Target, a flavin reductase from Micromonospora: MSVPHTPLRPLWLCRSCAAPWPCAPARLRLLQEYADDRVTLLVHLGGMLHDAAGELHRLHPDDGPTPTQLFTRFLGWAMRSTHPDRVPYPKI

Starting antibody Fv: VH: QVQLQQWGAGLLKPSETLSLTCAVYGGSLSDSNWSWIRQPPGKGLEWIGEIYDLEIIKYNPSLKSRVTMSVDTSKNQFSLKVSSVTAADTAVYFCARTHPEIAGMDVWGKGTTVTVSS VL: QSVLTQPPSASGTPGQRVSISCSGSSSNSELVFVWWYQQLPGTAPKLLIFRYDQRPSGVPDRFSGSKSGTSASLAISGLRSEDEADYYCAAIDSRSPTKVFGTGTKVTVL

Co-folded model of the target and the binder:
């Protein structure tokens, strides 16, 4: 029954948790999936940043996220992240 | 079990800045997302904003120009400031834990009553 | 701004079923993620329903949720006096996108 933590476009919210994508669970999964290939992860996220910038600008032409906000959201965590070591989420 | 304790000044004059703090016990700030909500007397709930992953902050668009939220990881606390208050900001203010898998506010503080004199 | 409209009140006698609607505004989207909260008098709200129809641990199964297009519904079956409270839906405003609470419904047990 769980909904995957993937982006709901063009809003770029997580389909599962409604947080701005990439949400914390999505970030953890991506770090694990690309554990041996950080460059490929950054290229992938850069492509998604590009798509999100265009889509969010169309939704919010006057009040959309800045380039710095988008970089922090999509790439910043992946450029400075080490091995994911977050504890399990609290029970629902 | 996560528990929240909140505090701040309860009586303000117009134009002052409201400052509230919420301390997290039984969990870490890094484990969840964190919200502020308010409720004017006799009225409904109004979402103020939420901190995601300690760094991404979303605000209610109608309040965004006056509101600042922040975290203090060393104290395991998060905070709300509302500048230039008026009588319309009189409310009970709640902090809440937003569960990262469902985005639901499943743990709430007890509320802080804030009155802005007219 | 999107508005989630709820009836201001609903009532029933013990044992009856009460339903509360939550309708999306005239904005350009369906309701995205629906939560329901219960607020007993003088207390903070409590999460009853997430993801339209799911219950957190500890919420009785007499509380149920559903969604149809731009509206959602909370049903309370087997109404009890302790269910007398204010009930709020919440959803994502698809344009901002931020969380929005509904206008609230006071449930009275007669």
């Amino acid at each position: 029954m769980s909904v995957p933590h993937t982006p709901l476009r063009p809003l770029w919210l997580c389909r599962s948790c409604a947080a701005p994508w990439p949400c914390a669970p999505a970030r953890l999964r991506l770090l694990q999936e690309y554990a041996d290939d950080r460059v490929t992860l950054l290229v992938h996220l850069g492509g998604m940043l590009h798509d999100a910038a265009g889509e969010l600008h169309r939704l919010h032409p006057d009040d959309g996220p800045t380039p710095t906000q988008l970089f922090t959201r999509f790439l910043g965590w992946a450029m400075r992240s080490t091995h994911p070591d977050r504890v399990p989420y609290p029970k629902i | 079990q996560v528990q929240l304790q909140q505090w701040g000044a309860g009586l303000l004059k117009p134009s002052e800045t409201l400052s509230l703090t919420c301390a997290v016990y039984g969990g870490s700030l890094s484990d969840s997302n964190w919200s502020w909500i308010r409720q004017p007397p006799g009225k409904g709930l109004e979402w103020i904003g939420e901190i995601y992953d300690l760094e991404i902050i979303k605000y209610n668009p109608s309040l965004k120009s006056r509101v600042t939220m922040s975290v203090d990881t060393s104290k395991n606390q998060f905070s709300l400031k509302v500048s230039s208050v008026t009588a319309a900001d009189t409310a009970v203010y709640f902090c809440a834990r937003t569960h990262p898998e469902i985005a639901g506010m499943d743990v709430w503080g007890k509320g802080t009553t804030v009155t802005v004199s007219s | 701004q999107s508005v989630l409209t709820q009836p201001p009140s609903a009532s029933g006698t013990p044992g009856q079923r009460v339903s509360i609607s939550c309708s999306g505004s005239s904005s350009n989207s369906e309701l995205v993620f629906v939560w329901w909260y219960q607020q007993l008098p003088g207390t903070a709200p409590k999460l009853l329903i997430f993801r339209y129809d799911q219950r957190p641990s500890g919420v009785p199964d007499r509380f149920s949720g559903s969604k149809s297009g731009t509206s959602a519904s909370l049903a309370i079956s087997g109404l009890r006096s302790e269910d007398e409270a204010d009930y709020y839906c919440a959803a994502i405003d698809s344009r901002s996108p931020t969380k929005v609470f509904g206008t609230g419904t006071k449930v009275t047990v007669l």

In the starting model, both antibody chains gripped a target loop running from Leu8 to Pro20. CDR-H2 also reached helices bearing Ala24, Arg27, Arg73 and Arg80, while CDR-H3 lay against the target's tail at Tyr89, Pro90 and Ile92. All structures and binding outcomes here were predicted by computer, not measured. Antibody residues carry H: or L: for the heavy or light chain and are numbered sequentially along each; target residues have no prefix.

The first variant, L:I92L + L:S96Y, decreased predicted affinity. In CDR-L3, L:Ile92 had rested on Leu13 and L:Ser96 had grazed His60. The variant could not be placed reliably on the target, so its contacts were unknown. Either the altered branching of leucine or the bulk of tyrosine may have disturbed the fit, and the starting design was retained.

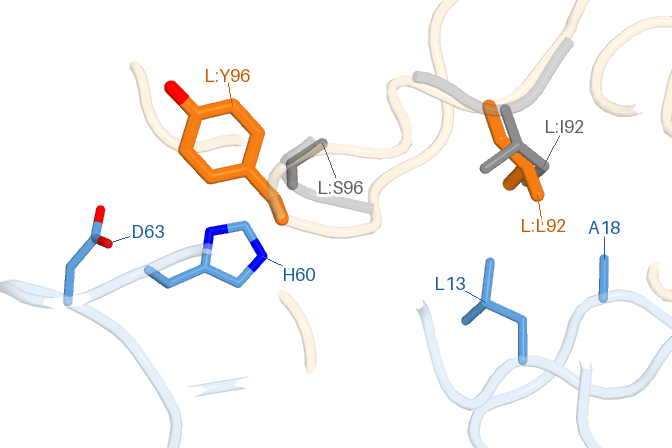
L:I92L + L:S96Y near Leu13 and His60, with old side chains in gray, new ones in orange and target residues in blue. Here and below, any dashes link polar atoms that lie close in one sampled model; only those that persist from model to model count as bonds in the text.

L:P97M left predicted affinity about the same. This CDR-L3 proline lay against Leu13, and the longer methionine reached Leu11 as well. Elsewhere, the salt bridge between H:Glu55 and Arg80 disappeared, perhaps offsetting the added hydrophobic contact. The edit was not kept.

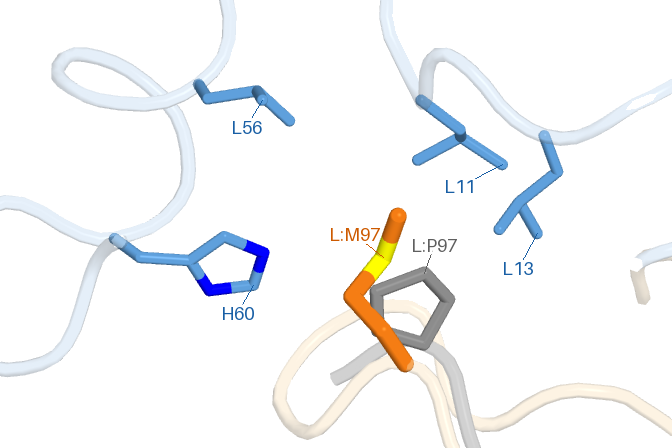
L:P97M with Leu11, Leu13, Leu56 and His60.

With H:D53N, predicted affinity increased. The CDR-H2 aspartate had touched Ala24, whereas asparagine settled against Arg27. Removing a negative charge near an arginine might seem unhelpful, but H:Glu55 already paired with Arg27, and a neutral amide may have been easier to bury beside that pair. This variant became the best design so far.

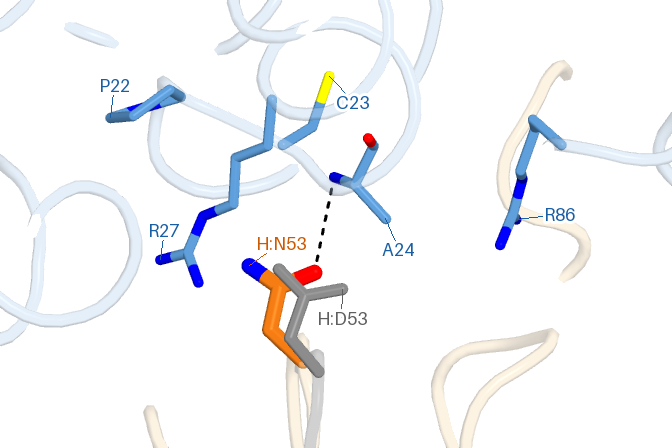
H:D53N with Pro22, Cys23, Ala24 and Arg27.

L:R51K made no appreciable difference to predicted affinity. The CDR-L2 arginine had contacted Val3 and hydrogen-bonded to both the backbone and side chain of Ser16. Lysine preserved the charge but only brushed Ser16. A new contact between H:Pro100 and Pro90 may have compensated for the lost bonds. Arginine stayed.

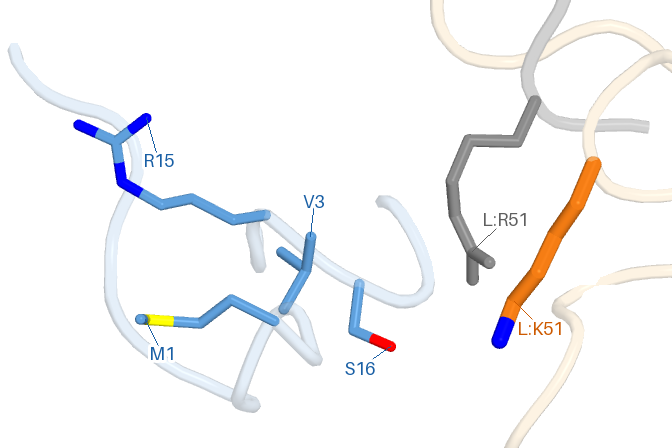
L:R51K with Val3, Arg15 and Ser16.

H:Y52N + L:F50W decreased predicted affinity sharply and was discarded. H:Tyr52 in CDR-H2 had covered Ala19 and Pro20, while the framework residue L:Phe50 had met the target's Ile92. The model gave no dependable arrangement for the new complex. Aromatic rings pair well with proline, which made the missing tyrosine a plausible cause, but this variant could not separate the two edits.

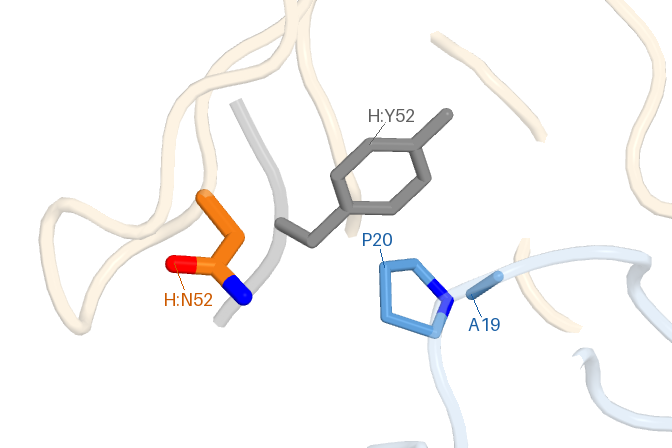
H:Y52N beside Ala19 and Pro20, with the variant superimposed on the earlier design's pose.

H:P100I + H:A103G produced a large increase in predicted affinity. In CDR-H3, isoleucine kept the proline's contact with Tyr89 and extended to Pro25. Glycine gave up the alanine's packing against Cys17 and Ala18, only skimming Cys17. Elsewhere, H:Glu101 gained a hydrogen bond to His5, and L:Phe33 met Cys14. Both edits allow more backbone freedom, so the loop may have seated itself better while adding hydrophobic contact. Neither could be credited alone, and both entered the best design so far.

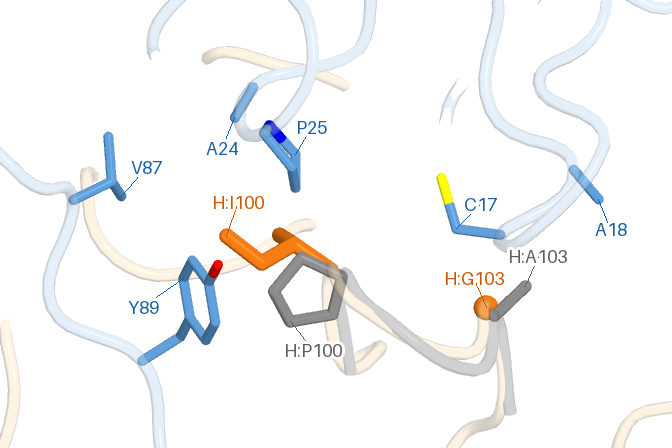
H:P100I + H:A103G with Cys17, Ala18, Pro25 and Tyr89.

After H:Y52K + L:S96R, predicted affinity decreased steeply. The edits replaced the ring over Ala19 and Pro20, and a serine that by now made a backbone hydrogen bond to His60. Long cationic side chains may have suited this arginine-rich target poorly, but the binding geometry was too uncertain to show what either did. Both were dropped.

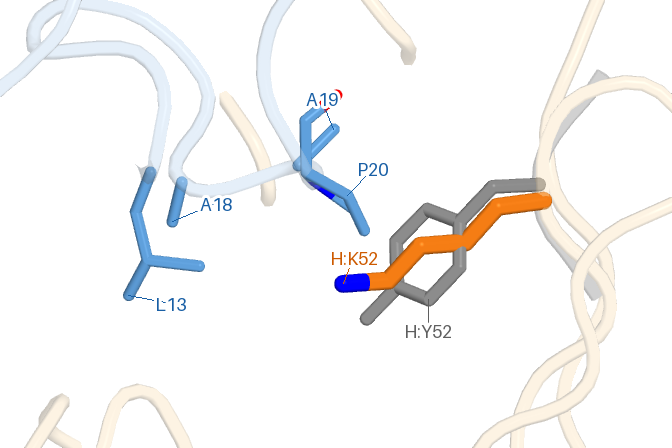
H:Y52K near Ala18, Ala19 and Pro20, with the variant overlaid on the earlier design's pose.

L:F50W, tried alone, left predicted affinity essentially unchanged and was not adopted. Tryptophan lost the phenylalanine's contact with the target's Ile92 and found no lasting replacement, while H:Glu101 lost its backbone hydrogen bond to Ser16. The contacts did not explain why these losses were tolerated. The result nevertheless pointed to H:Y52N as the likelier source of the earlier pair's decrease.

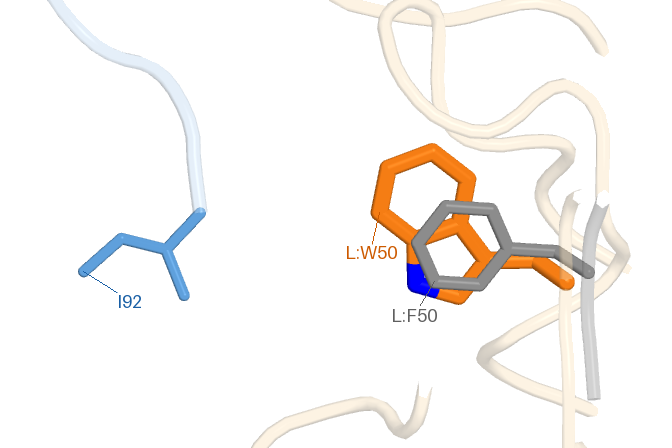
L:F50W with the target's Ile92.

H:H99V decreased predicted affinity. The CDR-H3 histidine had hydrogen-bonded to the backbone of Pro90 and leaned on Pro90 and Ile92 in the target's tail. Valine, shorter and without a polar side-chain group, made no persistent contact. Losing this hold on the tail probably accounted for the decrease, and histidine was retained.

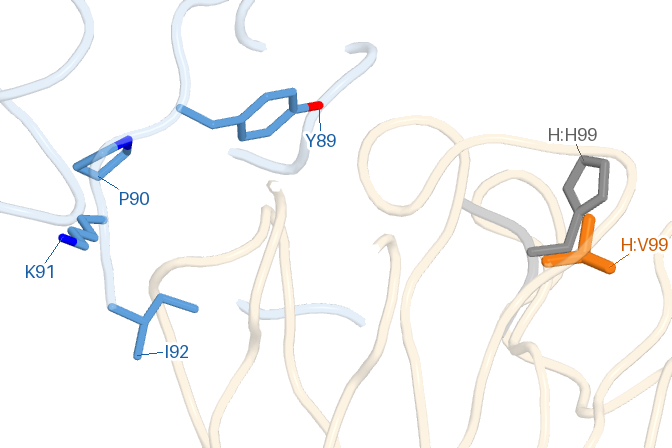
H:H99V with the target's Tyr89, Pro90, Lys91 and Ile92.

With H:R97Q, predicted affinity held roughly level. Arginine at the base of CDR-H3 had touched Pro90, whereas glutamine had no regular partner on the target. That contact apparently contributed little, and the edit was not carried forward.

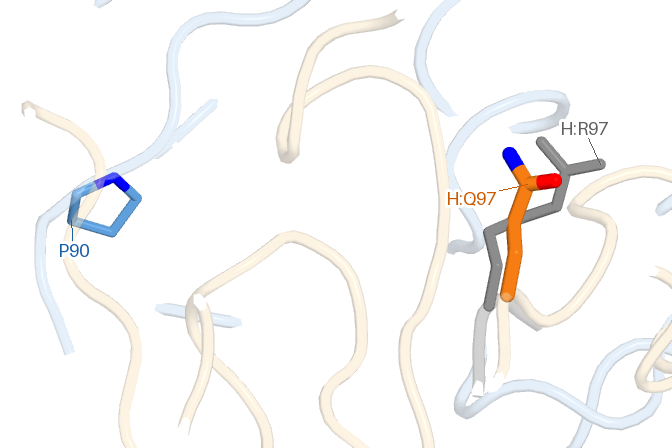
H:R97Q with Pro90.

H:H99W + H:E101F brought a decrease in predicted affinity. Tryptophan still lay against the target's Pro90 and Ile92 but lacked the histidine's hydrogen bond. Phenylalanine kept the backbone bond to Ser16 and the contact with Tyr89, and added Pro25 and Pro90, but lost the glutamate's bond to His5. L:Pro97 also parted from Leu11. The extra aromatic surface seemingly did not repay the lost polar interactions, and the pair was set aside.

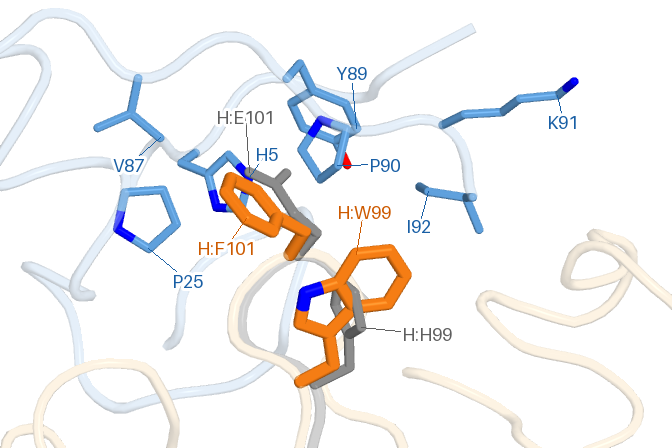
H:H99W + H:E101F with His5, Pro25, Tyr89 and Pro90.

H:Y52E decreased predicted affinity greatly. Glutamate still reached Pro20 but no longer Ala19, and the disturbance spread: H:Asn53 left Arg27, and the salt bridges from H:Glu55 to Arg80 and from H:Lys64 to Asp63 broke. This single edit suggested that the tyrosine ring, lying on a nonpolar patch, positioned the surrounding heavy chain. That reading also fitted the asparagine and lysine variants, since neither offered a broad, flat face. Tyrosine remained.

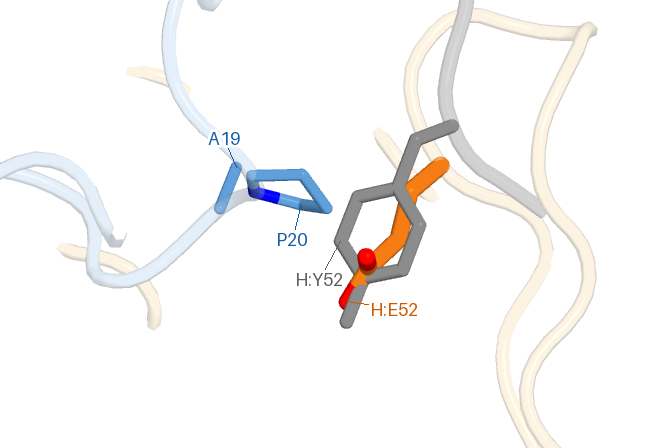
H:Y52E with Ala19 and Pro20.

H:I102N increased predicted affinity and gave the best design so far. The CDR-H3 isoleucine had rested on the target's Ile92, while asparagine made only glancing contact with Ser16 and Cys17. In CDR-H2, H:Asn53 gained a hydrogen bond to the backbone of Ala24. The benefit may therefore have been indirect, with release of a tail contact letting the antibody settle against the helix.

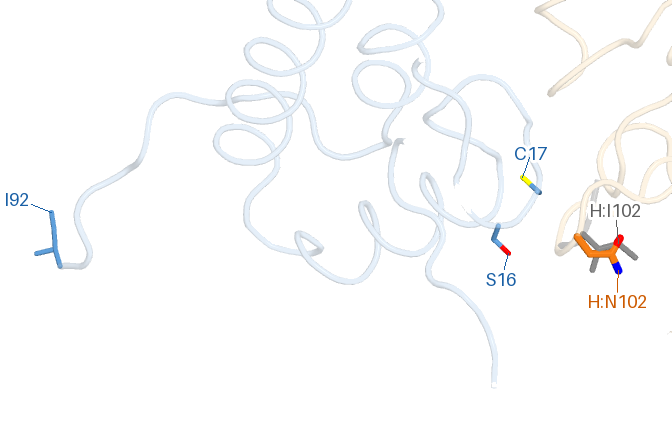
H:I102N with the target's Ser16, Cys17 and Ile92.

Under H:I100Q + H:G103A, predicted affinity decreased. Glutamine touched Pro25 as isoleucine had, and alanine made fuller contact with Cys17 than glycine, so the contacts alone did not explain the loss. A polar amide may have matched the proline ring less well, or the restored methyl group may have constrained the loop. Neither edit was kept.

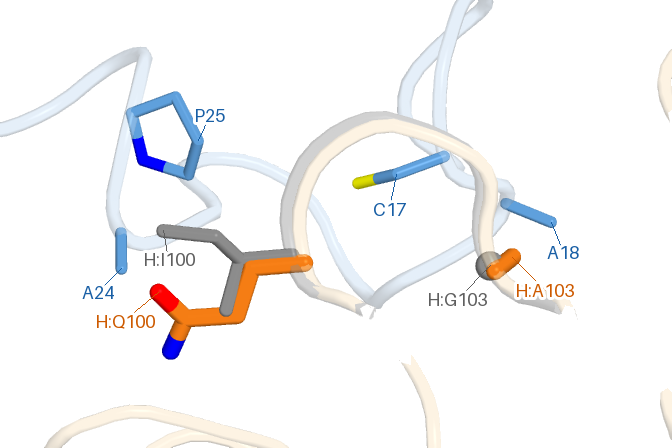
H:I100Q + H:G103A with Cys17, Ala18, Ala24 and Pro25.

H:N33D + H:T98V + H:H99D + L:Q54E increased predicted affinity, and all four edits were kept. Position H:33 in CDR-H1 only grazed Ala19 before and after. The other three positions had no sustained target contact in either design, H:His99 having already lost its hold on the tail. The gains appeared elsewhere, as H:Asn53 and H:Ile100 closed against Ala24 and H:Glu55 met Thr72. Added negative charge may have complemented the basic target, or the loops may have shifted, but no edit's share was isolated.

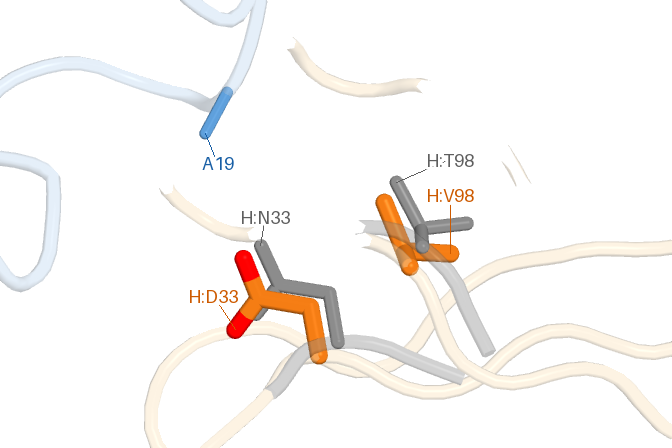
H:N33D + H:T98V with the target's Ala19.

That last variant was the best overall, with predicted affinity far above the start and a confidently modelled interface. It carried H:N33D + H:D53N + H:T98V + H:H99D + H:P100I + H:I102N + H:A103G + L:Q54E.

Final design: VH: QVQLQQWGAGLLKPSETLSLTCAVYGGSLSDSDWSWIRQPPGKGLEWIGEIYNLEIIKYNPSLKSRVTMSVDTSKNQFSLKVSSVTAADTAVYFCARVDIENGGMDVWGKGTTVTVSS VL: QSVLTQPPSASGTPGQRVSISCSGSSSNSELVFVWWYQQLPGTAPKLLIFRYDERPSGVPDRFSGSKSGTSASLAISGLRSEDEADYYCAAIDSRSPTKVFGTGTKVTVL

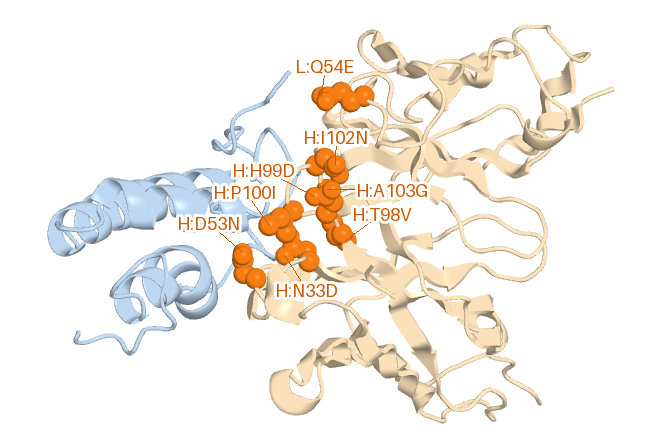
The final complex, with the target in pale blue, the antibody in pale orange and side chains that differ from the start as orange spheres.

Taken together, the predictions favored a binder centered on the target's Leu8 to Pro20 loop and the helix beginning at Ala24. The clearest preference was for tyrosine at H:52, over Ala19 and Pro20, followed by neutral asparagine at H:53, beside Ala24 and Arg27. In CDR-H3 they favored hydrophobic H:Ile100 paired with flexible H:Gly103, and polar H:Asn102. The modelled interface also rested on salt bridges from H:Glu55 and H:Lys64, hydrogen bonds from H:Glu101 and L:Arg51, and nonpolar packing by H:Ile56, L:Phe33, L:Trp35, L:Ile92 and L:Pro97, although lysine at L:51 and methionine at L:97 were tolerated.

The predictions disfavored replacing H:Tyr52 with a small polar or charged residue. They also went against aromatics at H:99 and H:101 together, and against both pairs that put a large side chain at L:96. Contact with the target's tail was a conditional asset: H:His99 appeared useful while it bonded there, but the most favored design did without the tail.